# Substitutions in a nanobody designed against a DUF721 domain-containing protein

The target is a DUF721 domain-containing protein from Bacteroidia; the sequence used may represent a single domain.

Target sequence: MRKRNTESIGEVLRQFFEENQFFKRKFAESRAVTGWSKLLGSMISSYTTNIYLRNGVLYVSLSSSVLRSELMMAKDKLIAKLNEHAGMPVVNDIVFR

Starting nanobody (VHH) sequence: EVQLAESGGGLVEPGGSLRLSCAASGRPISRHIMGWGRQAPGKQRELVATITTRGLIDYVDSVKGRFTISRDNAKNTVYLQMNSLKPEDTAVYYCNAIDLARLPFDSESWGQGTQVTVSS

Folding the sequences together gives this model.
């Protein structure tokens, strides 16, 4: 049985826009996570034991408590640079563990 | 950009001491996270010691109690005092500097390295 097409042109365009924005955000989120090592270099990357982005929060696990403290003081700059690298504002906060 | 030049490496007997120096030029190191890494033959470079802009220090476990990192911002120099040296400490030692203000590029600099050899 063929599905009856009752969707308006506006409904079809809205669905396309929503899917496009979803993929753009997923790509930007991936860039933000991979951007950590590219932006901060090999030393900080070697101290980074885990990193993931969830609900706008980048969770970064560090094996050095002193480096954790130093990066916490630079949080706002790190967020700005990660979002610039990502191409859109996908990081709202960083939680250092 | 900061340039880093290490010195003070050499050949030493087990139990001996060496003091490495890292002279920085081009920029003051007062805003840099400074550190030392080392690379033994056939191995990946590993971190040894880190000193933050505020003077907080971290060491890898294998050197705790034997190595001391320090910085002298007035002389633009970082030091690594290495005591009770073991054959396992044999490596090329590299100085490292990180300036978070220079993100995303040129935030990390490494020196050319200085050889430390511990053998009987």
């Amino acid at each position: 049985m063929r599905k009856r097409n009752t969707e308006s042109i506006g409904e079809v365009l809205r669905q396309f826009f929503e899917e496009n924005q979803f993929f753009k955000r997923k790509f930007a989120e991936s860039r933000a996570v991979t951007g950590w090592s590219k932006l901060l270099g090999s030393m900080i990357s070697s101290y980074t034991t885990n990193i993931y982005l969830r609900n706008g929060v980048l969770y970064v696990s560090l094996s050095s408590s002193v480096l954790r403290s130093e990066l916490m003081m630079a949080k706002d700059k790190l967020i700005a640079k990660l979002n610039e690298h990502a191409g859109m504002p996908v990081v709202n906060d960083i939680v250092f563990r | 950009e900061v340039q880093l030049a290490e010195s003070g490496g050499g050949l030493v007997e087990p139990g001996g001491s060496l003091r490495l120096s890292c002279a920085a030029s081009g920029r003051p190191i007062s805003r840099h996270i400074m550190g030392w890494g080392r690379q033994a033959p056939g191995k990946q470079r590993e971190l040894v010691a880190t000193i933050t802009t505020r003077g907080l220090i971290d060491y890898v476990d294998s050197v705790k109690g034997r190595f001391t990192i320090s910085r002298d911002n007035a002389k633009n120099t970082v030091y690594l005092q290495m005591n009770s040296l073991k054959p396992e400490d044999t490596a090329v030692y590299y100085c490292n500097a990180i300036d978070l203000a220079r993100l995303p590029f040129d935030s990390e600099s490494w020196g050319q390295g200085t050889q430390v050899t511990v053998s009987s």

The site is mostly helical. One stretch, target Lys38 to Tyr47, includes the nonpolar Leu39, Leu40, Met43 and Ile44. Another runs from target Ser63 to His85 and mixes nonpolar residues, such as Val66 and Leu71, with charged ones, such as Glu70 and Lys81.

All structures and binding outcomes here come from computation, not experiment. Residues are numbered sequentially along each chain, without an antibody numbering scheme. Every substitution is in the binder, and each variant is built on and compared with the best design so far, called the template.

## 1. p.Asp58Val

Binder Asp58, in CDR2, hydrogen-bonds to target Ser64 and packs against target Val66. On the computed evidence, p.Asp58Val is a loss for binding. No reliable pose emerges. Valine cannot hydrogen-bond through its side chain, which may contribute, and it is not retained.

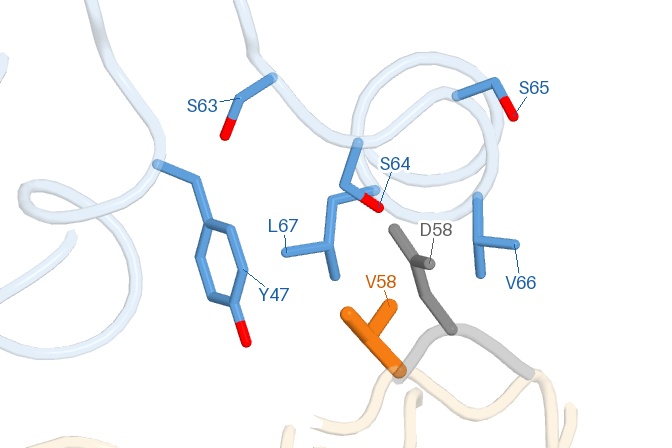
The p.Asp58Val site near target Ser64 and Val66, with the old side chain in gray, the new one in orange and target residues in blue. Only one of the repeated predictions is pictured each time, with dashes for its possible hydrogen bonds; the text counts only contacts that most of the models share.

## 2. p.Ile33Pro/p.Asp58Thr

Binder Ile33, in CDR1, rests against target Glu70, and Asp58 contacts target Ser64 and Val66. In short, the prediction is no change in binding. The pose shifts: Pro33 only grazes target Met43, Thr58 has no stable partner, and binder Thr52 exchanges target Val66 and Glu70 for Tyr47. New contacts may offset those lost. The template stands.

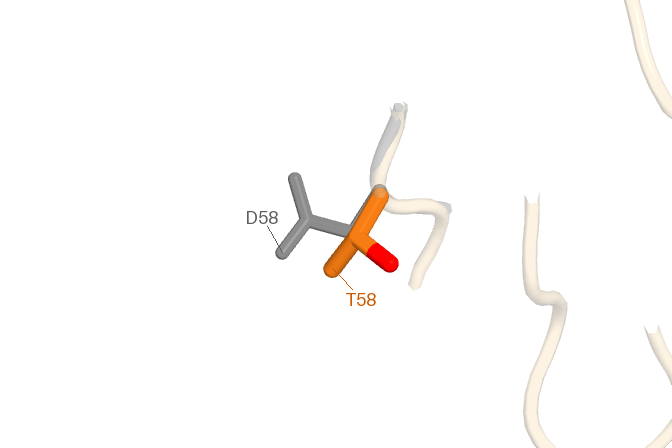
The p.Asp58Thr site, with the old binder overlaid on the new pose and no target residue near enough to draw.

## 3. p.Ile33Thr/p.Glu108Asp

Binder Ile33 contacts target Glu70. Glu108, in CDR3, packs against target Gly41 and Ser42 and hydrogen-bonds to Ser42 and the backbone of Ser42 and Met43. With both substitutions, the binder is predicted to bind about as tightly.

Thr33 makes only faint contacts, and the shorter Asp108 keeps just the Gly41 packing and the Ser42 backbone bond. Binder Thr53 loses target Glu70 and Leu100 loses target Leu71, while Leu103 gains target Leu78. The contacts do not readily explain the tie, and neither substitution is kept.

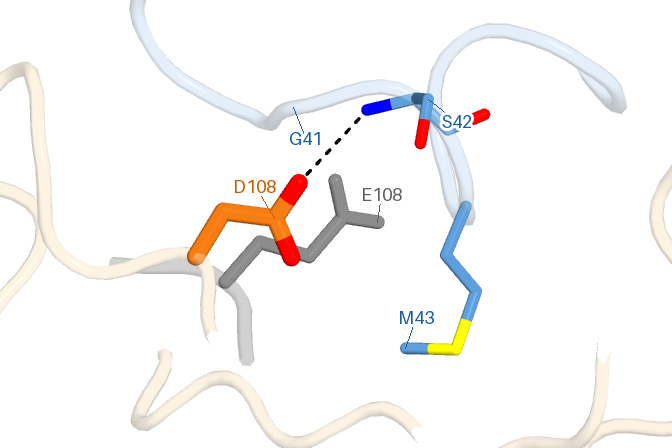
The p.Glu108Asp site beside target Gly41, Ser42 and Met43.

## 4. p.Leu56Pro/p.Glu108Ile

Binder Leu56, in CDR2, lies against target Val66, and Glu108 bonds to target Ser42 and Met43. The modelling makes this pair a large loss for binding, and gives no dependable pose. Isoleucine lacks the carboxylate that accepts backbone hydrogen bonds, and proline may distort CDR2; either could be responsible. Both are discarded.

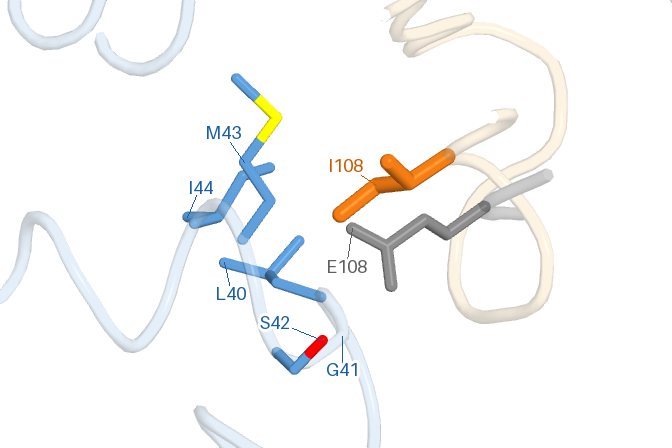
The p.Glu108Ile site among target residues Leu40 to Ile44.

## 5. p.Leu100Ser/p.Glu108Asp

Binder Leu100, in CDR3, packs against target Leu71, while Glu108 engages target Gly41 to Met43. The computed verdict is likely worse binding, with the pose unresolved. Since Asp108 is tolerated in variant 3, suspicion falls on the small, polar serine replacing a nonpolar contact, although it is not tested alone. The template is unchanged.

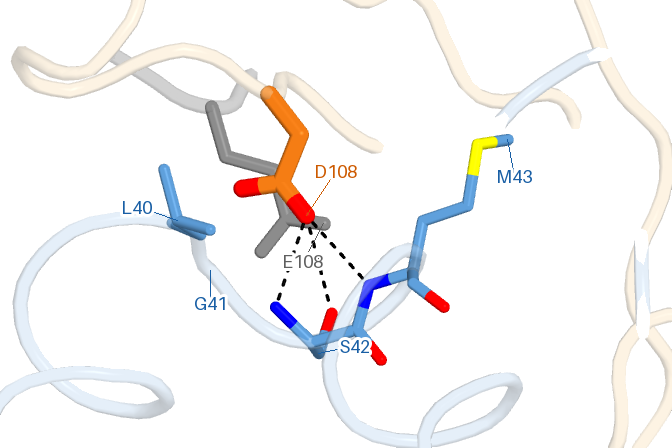
The p.Glu108Asp site with target Leu40, Gly41, Ser42 and Met43.

## 6. p.Phe105Pro

Binder Phe105, in CDR3, has no persistent target contact. With p.Phe105Pro, the binder is expected to bind just as tightly. Pro105 also lacks a partner. Binder Thr53 gains a backbone hydrogen bond to target Glu70, and Leu103 loses target Leu39. In this loop context the position seems to matter little, and phenylalanine stays.

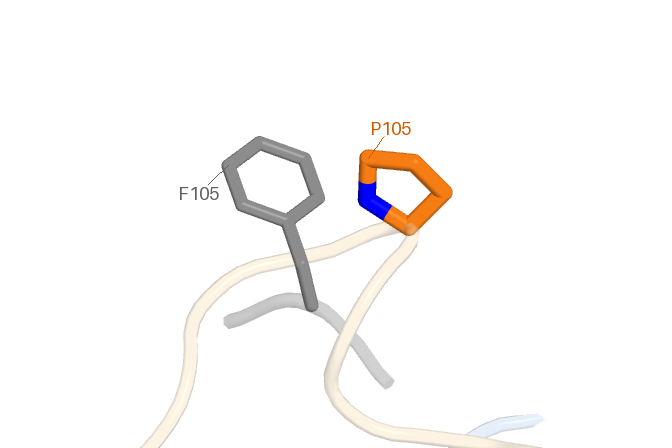
The p.Phe105Pro site, with no target residue within drawing distance.

## 7. p.Ile98Asp/p.Ala101Phe

In CDR3, binder Ile98 packs against target Met43 and Ile44, and Ala101 grazes target Lys77. The calculations count this pair as a large loss for binding. No credible pose is found. A charge against nonpolar side chains is probably costly, though the bulky phenylalanine may also interfere. Neither is carried forward.

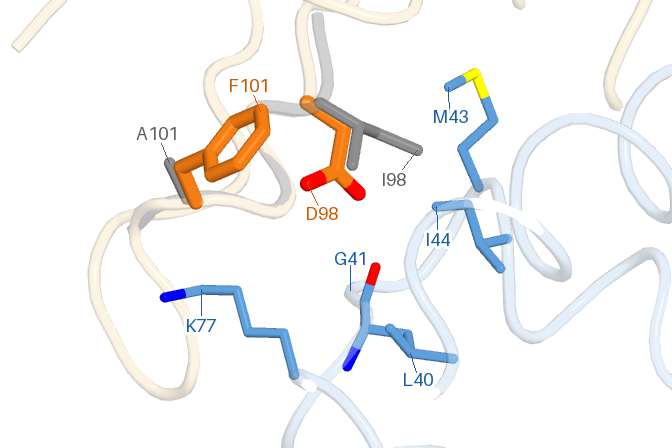
The p.Ile98Asp/p.Ala101Phe sites with target Leu40, Met43, Ile44 and Lys77.

## 8. p.Gly35Asp/p.Arg54Leu

Binder Gly35, in CDR1, has no regular target partner, and Arg54, in CDR2, leans on target Met73. In brief, weaker binding is predicted. The pose is too uncertain to supply contacts. Aspartate may introduce charge where there is little room, or leucine may lack the reach of arginine. The template remains.

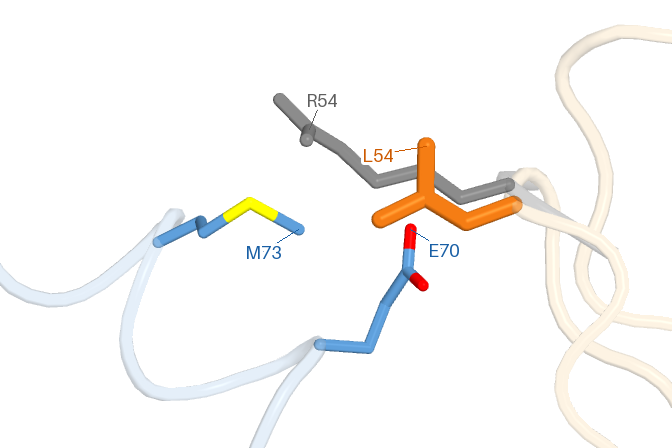
The p.Arg54Leu site near target Glu70 and Met73.

## 9. p.Leu56Gly/p.Ile57Thr

Binder Leu56 packs against target Val66, which the neighboring Ile57 only brushes. With these substitutions, the binder is predicted to bind more tightly, and the variant becomes the template.

Both new residues lightly touch Val66, and binder Asp58 stops packing on it. However, binder Thr50 gains packing on target Tyr47, and Thr53 adds a backbone hydrogen bond to target Glu70. A less bulky, more flexible CDR2 may settle better, but the two effects cannot be separated.

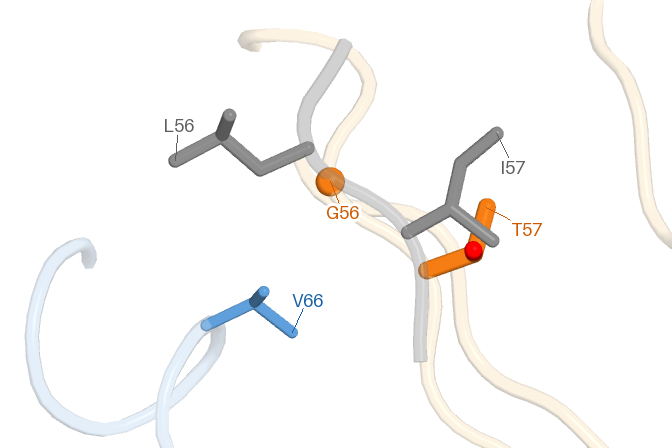
The p.Leu56Gly/p.Ile57Thr sites beside target Val66.

## 10. p.Asp58Thr/p.Asn96Lys

Binder Asp58 now both packs against and bonds to target Ser64, and Asn96, in CDR3, contacts target Met43. As modelled, the pair is a loss for binding.

Lys96 keeps Met43 and bonds to target Ser42, but the pose shifts. Thr58 only skims target Tyr47, and binder Ile33 and Thr52 leave target Glu70. Because Thr58 is tolerated in variant 2, the long lysine is a plausible cause, though the backgrounds differ. Both are dropped.

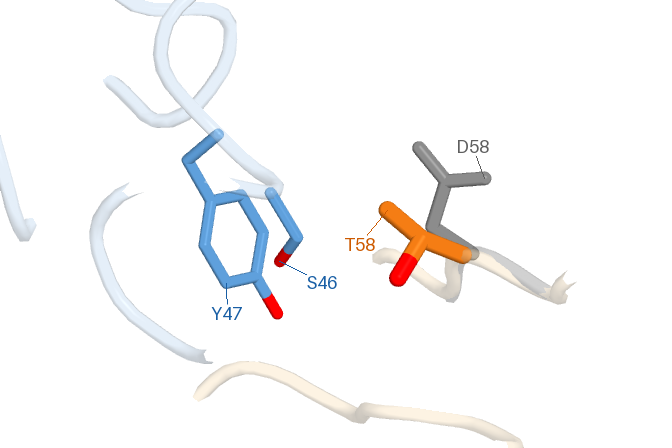
The p.Asp58Thr site near target Ser46 and Tyr47, with the old binder superposed on the new pose.

## 11. p.Gly35Leu/p.Leu100Trp

Binder Gly35 lies at the edge of contact with target Met43, and Leu100 meets target Leu71. The prediction, in short, is worse binding.

Leu35 packs against target Met43 and Ile44, and Trp100 against target Leu40 and Leu71. Meanwhile, binder Thr50, Asp58 and Asn96 lose their packing on target Tyr47, Ser64 and Met43, respectively. The added bulk may displace existing contacts. The template is retained.

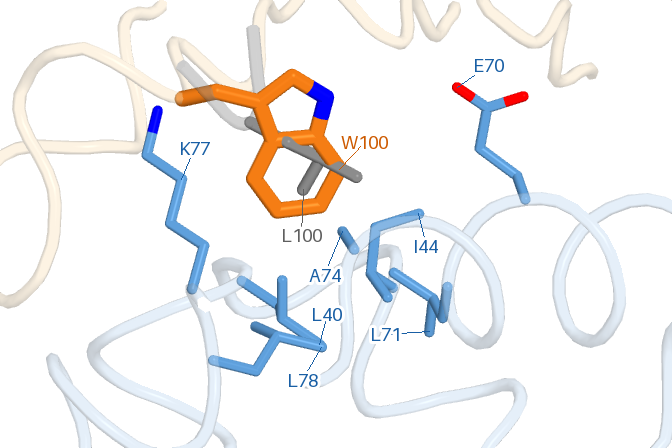
The p.Leu100Trp site, surrounded by target residues including Leu40, Ile44, Leu71 and Ala74.

## 12. p.Thr53Asn

Binder Thr53, in CDR2, packs against target Glu70 and hydrogen-bonds to it through side chain and backbone. With p.Thr53Asn, the binder is expected to bind less tightly. Asn53 scarcely reaches Glu70, and binder Leu100 loses target Leu71. Polarity alone seems insufficient: the short threonine probably places its hydroxyl where the carboxylate can accept a bond. Thr53 stays.

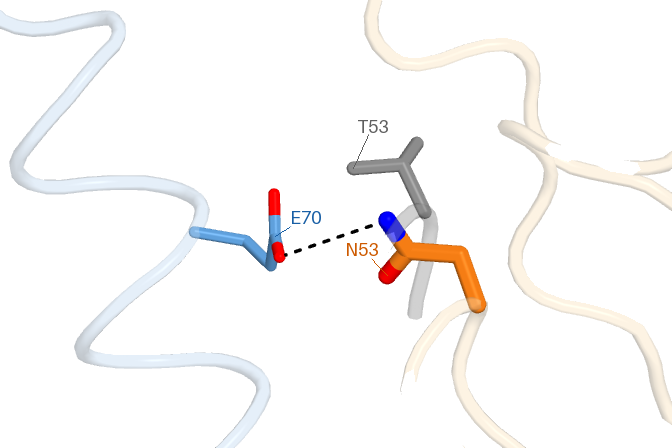
The p.Thr53Asn site facing target Glu70.

## 13. p.Gly56Ala/p.Asn96His

Binder Gly56 brushes target Val66, and Asn96 rests on target Met43. By computation, this pair is a large loss for binding, leaving no trustworthy pose. Position 56 holds the larger leucine in the starting design, so crowding by the histidine ring seems likelier, although alanine could restrict the loop. Neither is adopted.

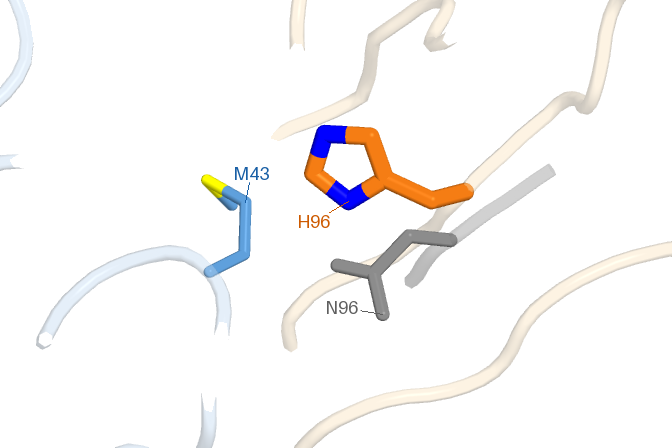
The p.Asn96His site next to target Met43.

## 14. p.Thr53His

Binder Thr53 is hydrogen-bonded to and packed against target Glu70. Put briefly, much worse binding is predicted. His53 has no lasting target contact, and the pose moves, separating binder Thr52 from Glu70 and Asp58 from target Ser64. New CDR3 contacts with target Leu39, Leu78 and Lys81 apparently do not compensate. As with asparagine, a larger side chain seems unable to reproduce the fit, and threonine is kept.

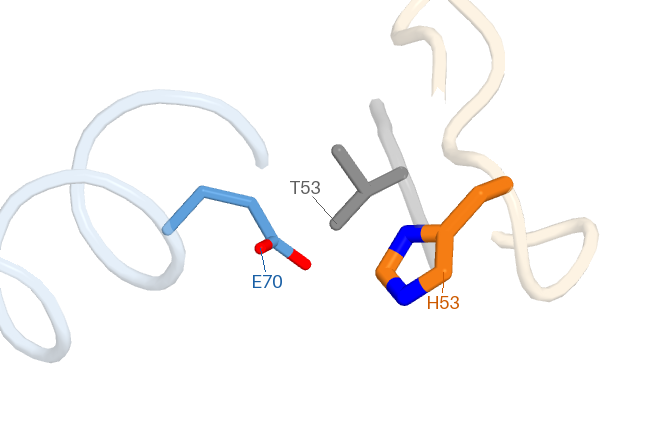
The p.Thr53His site with target Glu70.

## 15. p.Met34Val

Binder Met34, in CDR1, makes only marginal contact with target Met43. With p.Met34Val, the binder is predicted to bind more tightly, and this variant becomes the template. The contacts do not explain the gain, since Val34 is equally marginal. This position usually faces the nanobody core, so valine may help by supporting CDR1.

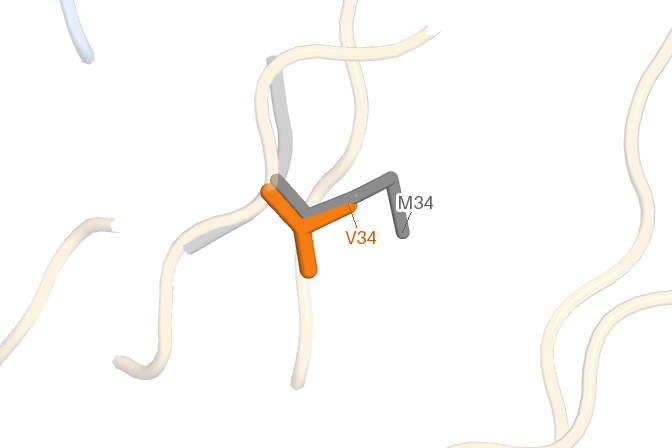
The p.Met34Val site, with no target residue close enough to be shown.

## 16. p.Asn96Phe/p.Leu100Val

Binder Asn96 contacts target Met43, and Leu100 contacts target Leu71. The modelled result is a large loss for binding, without a well-defined pose. Phenylalanine may crowd Met43, as suspected for other large residues at position 96, and valine may fall short of Leu71. Their contributions are unresolved, and both are set aside.

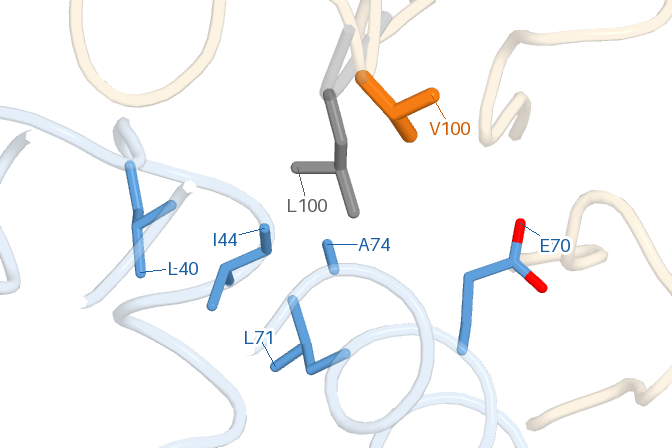
The p.Leu100Val site, overlaid on the earlier design's pose, near target Leu40, Ile44, Glu70, Leu71 and Ala74.

## 17. p.Pro104Arg/p.Asp106Gly

In CDR3, binder Pro104 now only grazes target Leu39 and Lys81, and Asp106 has no consistent partner. The short answer from the modelling is likely better binding, so the variant becomes the template.

Arg104 lightly touches target Leu39, Gly106 lightly touches target Lys38, and binder Ile98 loses its packing on target Met43. These contacts do not account for the gain. Removing proline and introducing glycine may let the loop adopt a more suitable shape.

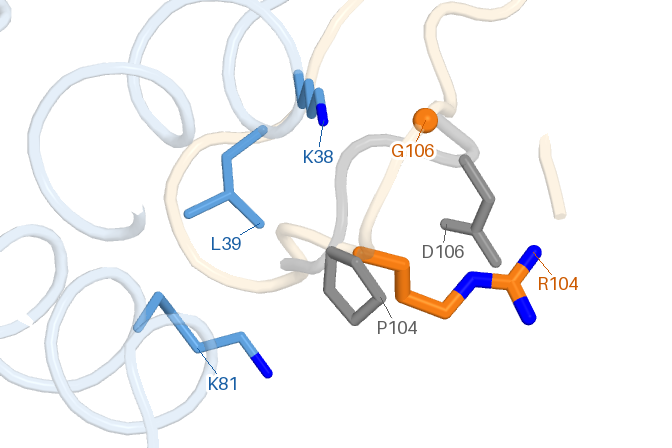
The p.Pro104Arg/p.Asp106Gly sites with target Lys38, Leu39 and Lys81.

## 18. p.Phe105Pro

In the current template, binder Phe105 packs against target Lys38, Leu39 and His85. With p.Phe105Pro, the binder is expected to bind more tightly, and the substitution is carried forward.

Pro105 packs only against Leu39, so added contact is not the explanation. Proline may stabilize a useful turn now that its neighbors are Arg104 and Gly106. Its neutral result in variant 6 suggests that the benefit depends on the surrounding sequence.

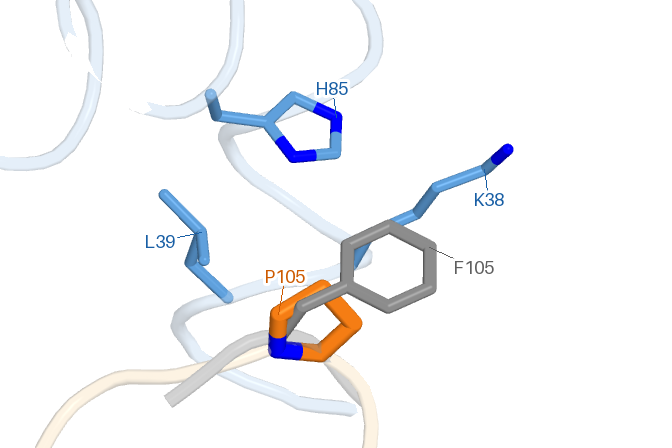
The p.Phe105Pro site beside target Lys38, Leu39 and His85.

## 19. p.Val34Tyr

Binder Val34 is barely in contact with target Met43. On the predicted evidence, p.Val34Tyr is a loss for binding. Tyr34 gets no better purchase on Met43, while binder Ile33 loses target Leu67 and Gly106 loses a backbone hydrogen bond with target Lys38. A large ring at a probably inward-facing position may disturb the loops, consistent with valine outperforming methionine. Val34 is retained.

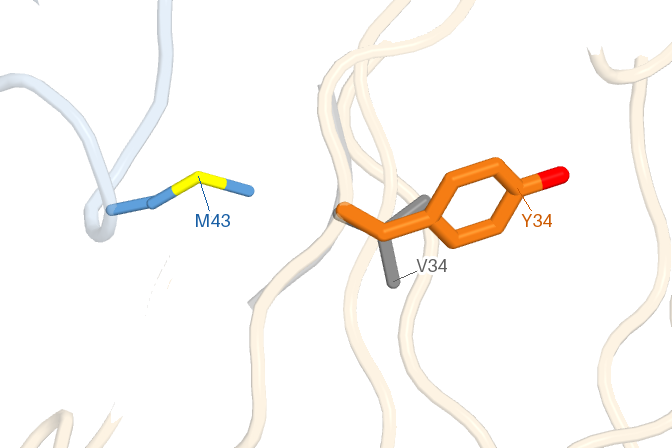
The p.Val34Tyr site near target Met43.

## Final design

The best design is variant 18, which carries p.Met34Val/p.Leu56Gly/p.Ile57Thr/p.Pro104Arg/p.Phe105Pro/p.Asp106Gly. It is predicted to bind far better than the starting nanobody, and its interface is modelled with confidence.

Final sequence: EVQLAESGGGLVEPGGSLRLSCAASGRPISRHIVGWGRQAPGKQRELVATITTRGGTDYVDSVKGRFTISRDNAKNTVYLQMNSLKPEDTAVYYCNAIDLARLRPGSESWGQGTQVTVSS

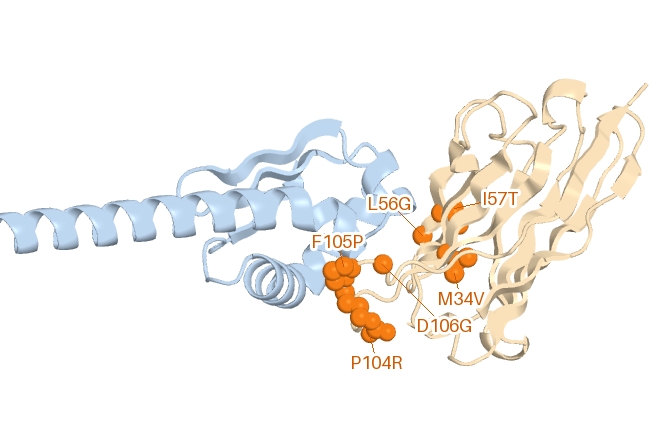
The final complex, with the target in pale blue, the binder in pale orange and side chains that differ from the start as orange spheres.

## What the predictions favor at this site

The predictions favor compact polar residues in CDR2. Binder Thr53 bonds to target Glu70, Thr50 to target Tyr47 and Asp58 to target Ser64. Threonine at 53 has the clearest support, whereas the Asp58 bond can be lost without penalty in one shifted pose. In CDR3, an acidic residue suits position 108, where glutamate reaches the backbone of target Ser42 and Met43 and aspartate is tolerated in one pairing.

Medium-sized aliphatic side chains cover the nonpolar surface. Binder Ile33 meets target Met43 and Leu67, Ile98 and Leu103 meet target Leu40, and Leu100 meets target Leu71 and Ala74. The predicted gains, however, come from residues with little direct contact: Val34, Gly56 with Thr57, Arg104 with Gly106, and then Pro105. They probably act through loop shape.

The predictions disfavor larger polar residues at binder position 53, valine at 58 and tyrosine at 34. Less certainly, because they appear only in pairs, the changes to avoid include enlarging Gly35 or Asn96, placing a charge at 98, resizing Leu100 and making position 108 nonpolar.